# Editing a minibinder against a Prosthecochloris SPOR domain-containing protein

The target was a SPOR domain-containing protein from an unclassified Prosthecochloris.

Target sequence: MLENLRSRITKKSEKTVVEALLAEDGPKAAKLFLMQLENYPDPALDALSRMRLNAYREALGQNNTTADLSQTSGFILQFGSFGSYDNAREMADRIGTSIPVSIFRENGLHKIRSSNTFSSRREAERAAATLPFNSFVMEQR

Starting binder: MSDREEILKQIEELMKILSKINSDRARQLYESLQELYYFIKNAEKFPVLAFLYAIKQYGKFVEKEVKKNS

Folding the sequences together gives this model.
Amino acid sequence: MLENLRSRITKKSEKTVVEALLAEDGPKAAKLFLMQLENYPDPALDALSRMRLNAYREALGQNNTTADLSQTSGFILQFGSFGSYDNAREMADRIGTSIPVSIFRENGLHKIRSSNTFSSRREAERAAATLPFNSFVMEQR
Amino acid sequence: MSDREEILKQIEELMKILSKINSDRARQLYESLQELYYFIKNAEKFPVLAFLYAIKQYGKFVEKEVKKNS
Repeated sequence: MLENLRSRITKKSEKTVVEALLAEDGPKAAKLFLMQLENYPDPALDALSRMRLNAYREALGQNNTTADLSQTSGFILQFGSFGSYDNAREMADRIGTSIPVSIFRENGLHKIRSSNTFSSRREAERAAATLPFNSFVMEQR
Repeated sequence: MSDREEILKQIEELMKILSKINSDRARQLYESLQELYYFIKNAEKFPVLAFLYAIKQYGKFVEKEVKKNS
């Protein structure tokens, strides 16, 4: 079954990203994501590769420079998007016992976002890992 | 059930298992799956077979980590 799936992945862009996702070594993964972007551009995958490559560059020790730029960029957690305000309020109340959150209305949806900002993607991801709620890191601005 | 929903459910199950393991590897795997979860959830289009294969390989990594810490 698994080998059947592997043989059906024929695009080089997809093979490269899969290899990158499974790589145990940060520098190896980063090279593979860059290879996909430069050699095998693919609209379905390019955003993922850019996101992972940016996270790698931040981990290389550029973390100290973002703490003093509080007015331009930061990272926050988004816990979900809801069509119903009542559903968003209920979930925000539950999350709020663990971390301060606010509800924002964007594009007709109610979005729950952390009230705190984090200085790097990795710091935000560490905070998210301590919480029993699904979330993702987004750049503020 | 759509392929997107099935894949997201499998990722959630792996993340739930990893959240109970106190190891650096488990946290690393959890963070990697979480990023992938939200990419798939928000993507207009994504390569289903490639991601299914990757997620099944992650399942093997999780199983190994569970045995190592049990």

All structures and binding outcomes here were computed, and none was measured.

## S32→W + Q57→I + Y58→W

Binder S32 hydrogen-bonded to target R52. Binder Q57 and Y58 lay against target L22, with Y58 also touching L21 and hydrogen-bonding to its backbone. The variant was predicted to bind far less tightly than the starting design. All three new side chains still reached the target, but those hydrogen bonds disappeared and binder F61 left L22, losses that may have outweighed the added bulk.

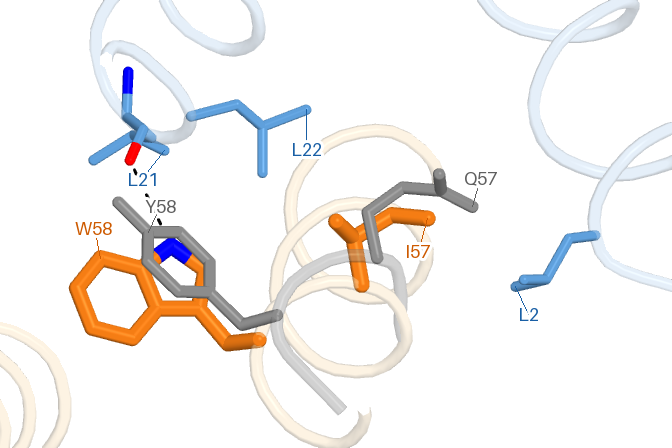
Y58→W and Q57→I near target L21 and L22, with old side chains gray, new ones orange and target residues blue. Throughout, dashed lines are the polar contacts of just the one model drawn; only those that persist from model to model count as bonds in the text.

## S32→K + Y38→F

Binder S32 had its bonds to target R52, while Y38 had no lasting contact. These edits left the modelled binder about as sticky as the starting design, which was kept. K32 bonded instead to the backbone of target A23, perhaps an even trade, and F38 stayed unengaged.

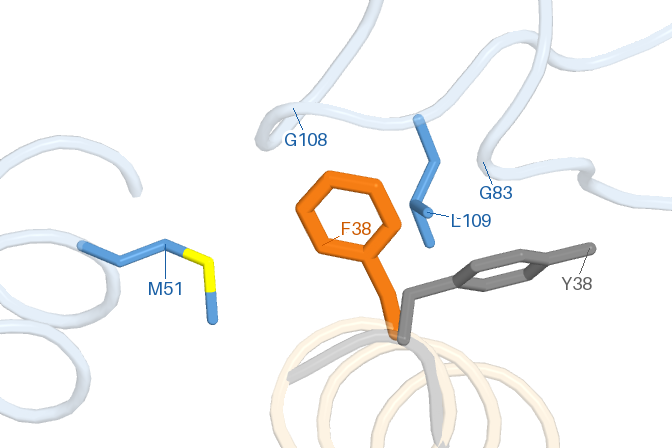
Y38→F with target M51, G83, G108 and L109, the old binder superimposed on the new pose.

## R25→Y + S32→E + K45→F

Besides replacing S32, this variant altered binder R25 and K45, which grazed target E24 and A44, respectively. The prediction was impaired binding. The binder shifted, Y25 and E32 found no stable partners, and F45 remained marginal, so nothing apparently replaced the bonds to target R52.

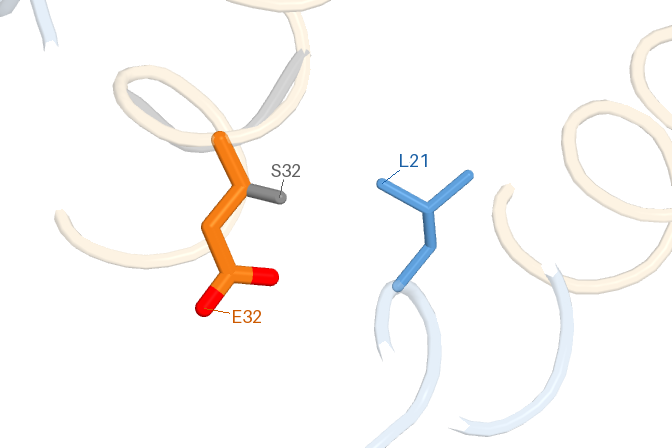
S32→E with target L21, the old binder superimposed on the new pose.

## E31→F + L49→A + A50→V

Binder E31 had no regular partner. In the third helix, L49 touched target R8, and A50 touched I9 and E14. The variant was predicted to bind more tightly and became the best design so far. In an adjusted pose, F31 reached target I103, A49 retained R8, and V50 added V18. Binder L36 and F51 also gained target L48 and L21, respectively. Fuller nonpolar packing probably helped, though no edit could be credited alone.

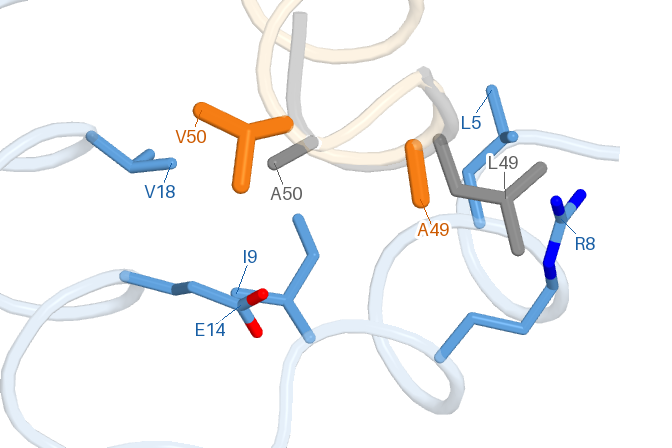
A50→V and L49→A beside target L5, R8, I9, E14 and V18, the old binder superimposed on the new pose.

## R25→K + F39→N

Binder R25 now formed a salt bridge with target E24, and F39, in the second helix, rested on target A47 and L48. The edits rendered the binder far less sticky, by prediction, than the best design so far. No reliable pose emerged. Lysine preserves the charge, so I would suspect the small, polar asparagine facing a greasy patch.

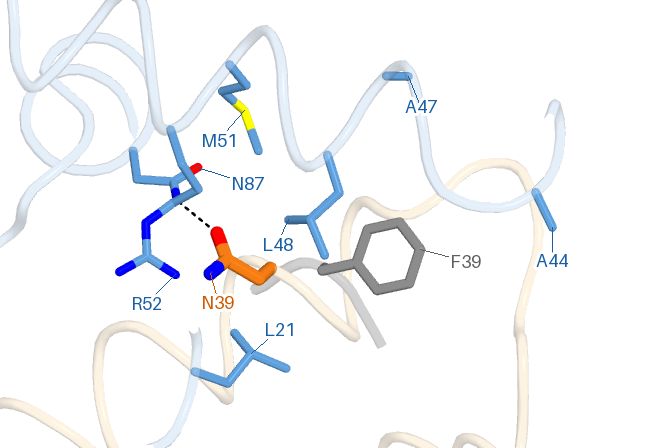
F39→N with target A47, L48, M51 and nearby residues.

## E35→A + F39→I + P47→Y

Alongside F39, this variant changed binder E35, salt-bridged to target R52, and loop residue P47, which touched target E14 and L45. Computed binding was severely impaired. The pose was again too uncertain to interpret, although removing a charge pair, an aromatic ring and a loop-stiffening proline offered several possible causes.

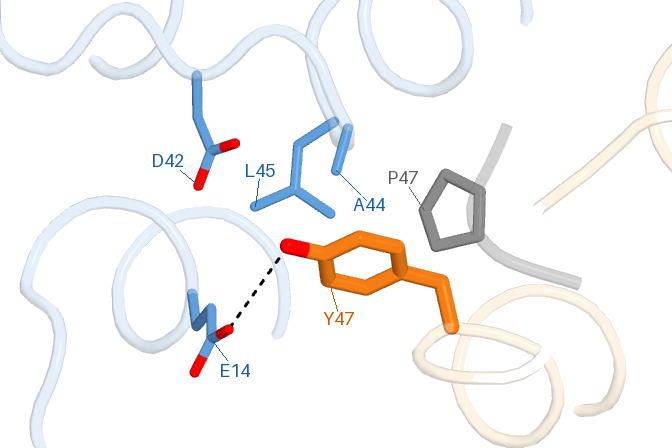
P47→Y near target E14, D42, A44 and L45.

## L8→K + F39→Y

Binder L8, in the first helix, had no persistent target contact, whereas F39 covered target A47 and L48. This variant was expected to bind much less tightly than the best design so far. Y39 kept both partners, added M51 and bonded to the A44 backbone. However, the pose moved, and binder F51 lost target L21 and L45. The hydroxyl may have displaced the binder, or K8 may have disturbed its fold.

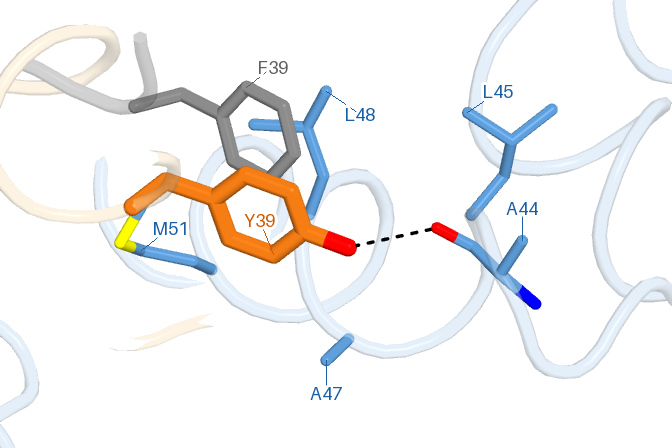
F39→Y among target A44, L45, A47, L48 and M51.

## F31→Y + E35→L + A43→M

Binder F31 touched target I103, E35 paired with target R52, and A43 had no consistent partner. Together the edits made the modelled binder much less sticky. Y31 bonded to target R89, L35 met M51, R52 and P100, and M43 skimmed A44. The salt bridge vanished, and binder P47 and F51 both left target L45, which may have cost more than the new contacts returned.

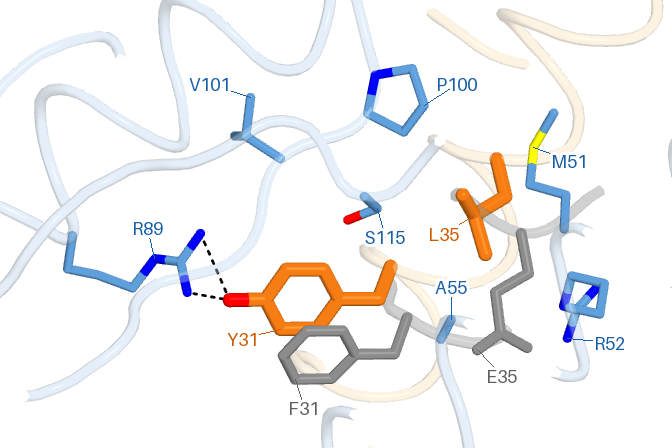
E35→L and F31→Y with target M51, R52, R89, P100 and their neighbors.

## Y38→F + A54→V

Binder Y38 by now lay against target M51, while A54 only brushed target L21 and L22. The prediction was improved binding, and both edits were carried forward. The binder resettled with F38 on target F82, V54 on V18 and L21, and binder Q34 against G80 and the S81 backbone. Valine plausibly filled space that alanine had left empty. Y38→F had brought no gain alongside S32→K, but that different background could not settle the credit.

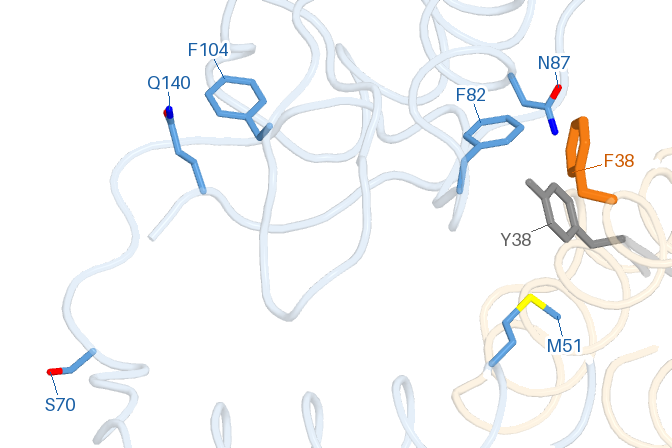
Y38→F with target M51, F82 and surrounding residues.

## Y53→E + K56→W

Binder Y53 spanned target L2, L5, R6, I9 and V18, and K56 lay on L2. The variant was predicted to bind less tightly than the best design so far. E53 formed a salt bridge with R6 but otherwise kept only I9, and W56 scarcely reached L2. One charge pair seemed a poor substitute for a ring covering several aliphatic side chains.

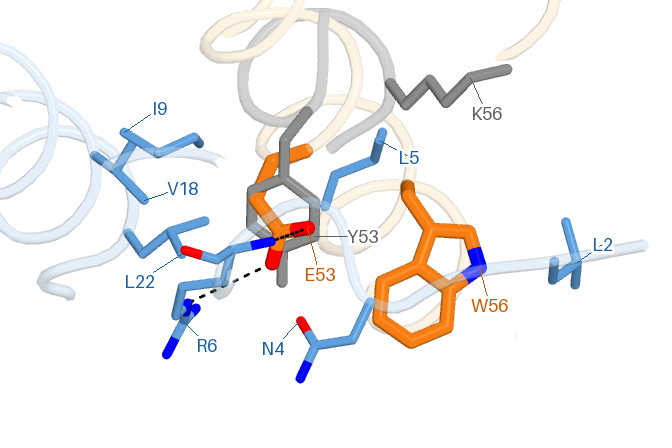
Y53→E and K56→W facing target L2, L5, R6, I9 and V18.

## R27→T + F39→P

Binder R27 leaned on target F136, and F39 still sat on target A47 and L48. The edits left the binder far less sticky in the prediction. T27 merely grazed target R105, P39 touched L48 and M51, and the shifted pose broke hydrogen bonds from binder S32 and Q34. Proline lacks both the aromatic surface and a backbone NH, so it may have compromised packing and helix alike.

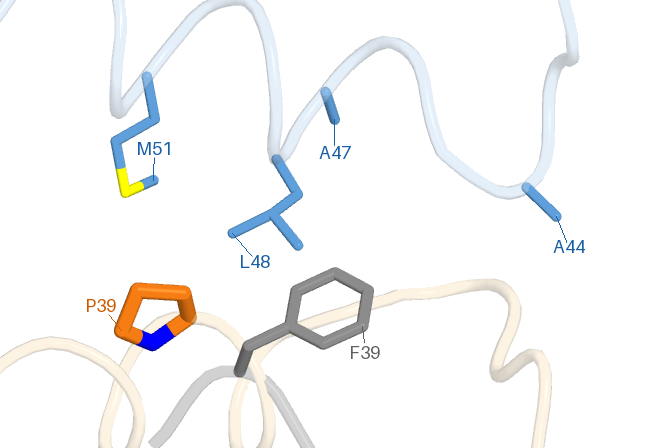
F39→P beside target A44, A47, L48 and M51.

## A49→T + V50→Y

Binder A49 touched target R8, and V50 nestled among target I9, E14 and V18. Computed binding was impaired. T49 lost its contact, while Y50 bonded to the E14 and V18 backbones and reached L45 but gave up I9. Binder L36 also left target L21 and R52. Tyrosine was perhaps too large for a site that accommodated alanine and valine.

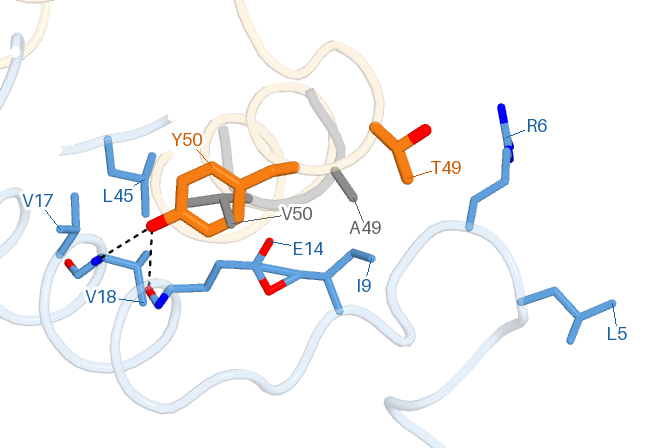
V50→Y and A49→T with target I9, E14, V18, L45 and nearby residues.

## E35→M + Q57→G

Binder E35 held its salt bridge to target R52, and Q57 lay against target L22. The variant was predicted to bind more tightly and became the best design so far. M35 stretched across target M51, R52 and A55, and G57 hardly touched L22. As the pose adjusted, binder Y53 gained target L22 and F61 gained E24, although Q34 lost its contacts. Flexible methionine may have replaced the charge pair with packing, while glycine perhaps allowed a closer approach.

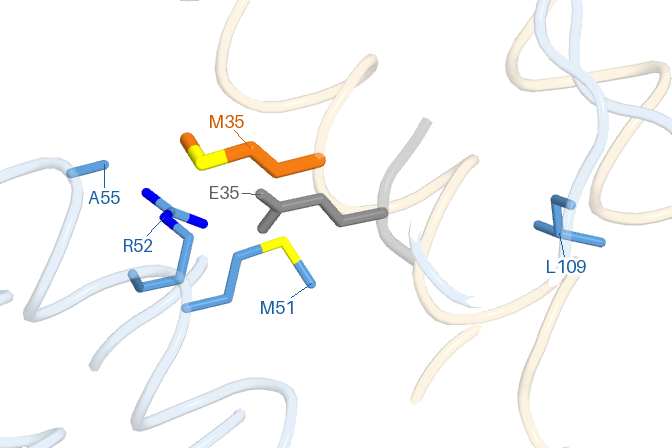
E35→M with target M51, R52, A55 and L109.

## K16→A + Y58→R

Binder K16 made no steady contact, while Y58 rested on target L21 and L22 and bonded to the L21 backbone. These edits rendered the modelled binder far less sticky than the best design so far. A16 remained unengaged. R58 kept the hydrogen bond and L22 but lost the packing on L21, and binder F61 left target L22 and E24. The bond alone apparently could not stand in for tyrosine.

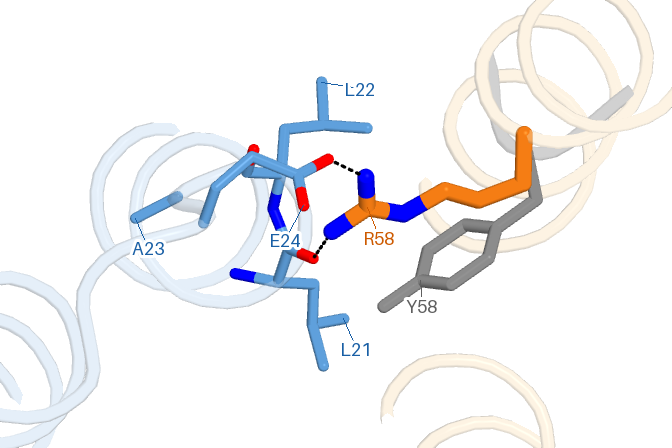
Y58→R near target L21, L22, A23 and E24, the old binder superimposed on the new pose.

## R25→Y + Y58→K + F61→L

Binder R25 paired with target E24, Y58 covered target L21 and L22, and F61 touched L22 and E24. The prediction was weaker binding. K58 retained only the backbone bond, and Y25 and L61 just brushed E24. Losing the salt bridge and both rings over the leucines probably contributed.

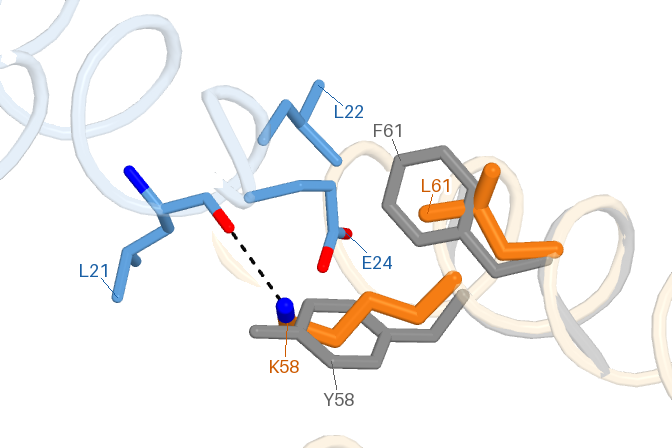
Y58→K and F61→L by target L21, L22 and E24, the old binder superimposed on the new pose.

## M35→Y + P47→K + K56→I

Binder M35 lay across target M51, R52 and A55, P47 touched target E14 and L45, and K56 touched L2. The variant was predicted to bind far less tightly than the best design so far. Y35 added target S115, I56 kept L2, and K47 formed salt bridges with E14 and D42. Those gains did not explain the outcome. K47 also approached the like-charged target K11, and binder F51 lost L45, so repulsion or a loosened loop may have been responsible.

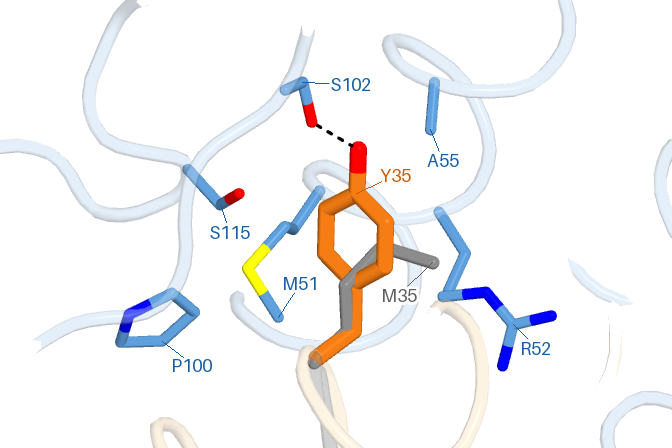
M35→Y with target M51, R52, A55, P100, S102 and S115.

## What this target wants from a binder

The best design overall carried E31→F + E35→M + Y38→F + L49→A + A50→V + A54→V + Q57→G. It had a confidently modelled interface and was predicted to bind far better than the start.

Final binder: MSDREEILKQIEELMKILSKINSDRARQLYFSLQMLYFFIKNAEKFPVAVFLYVIKGYGKFVEKEVKKNS

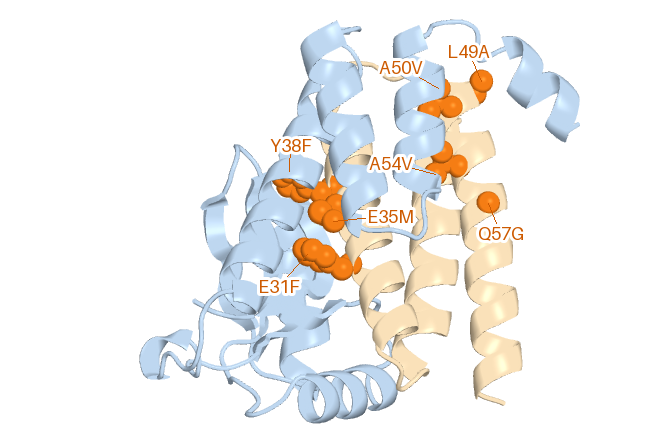
The final complex, with the target pale blue, the binder pale orange and side chains changed from the start as orange spheres.

The predictions favored largely nonpolar packing against the target's helices, although edits always came in groups, leaving individual preferences as inferences. In the binder's third helix, they favored compact valines at 50 and 54 against target I9, V18 and L21, Y53 across the L2 to I9 stretch, and F51 on L45 and L48. Binder Y58 supplied both packing and a backbone hydrogen bond at target L21, with F61 alongside on L22. Small residues were accepted at binder positions 49 and 57.

In the second helix, the favored arrangement put binder L36 and F39 on target L48, M35 and F38 on M51, and R25 in a salt bridge with E24. Every variant replacing binder F39 or the loop's P47 fared far worse, and every one replacing Y58 lost ground. The predictions also argued against a large ring at binder position 50 and against trading aromatic packing for charge. Extra hydrogen bonds or salt bridges were not enough when the nonpolar contacts around target L21, L22 and L45 gave way.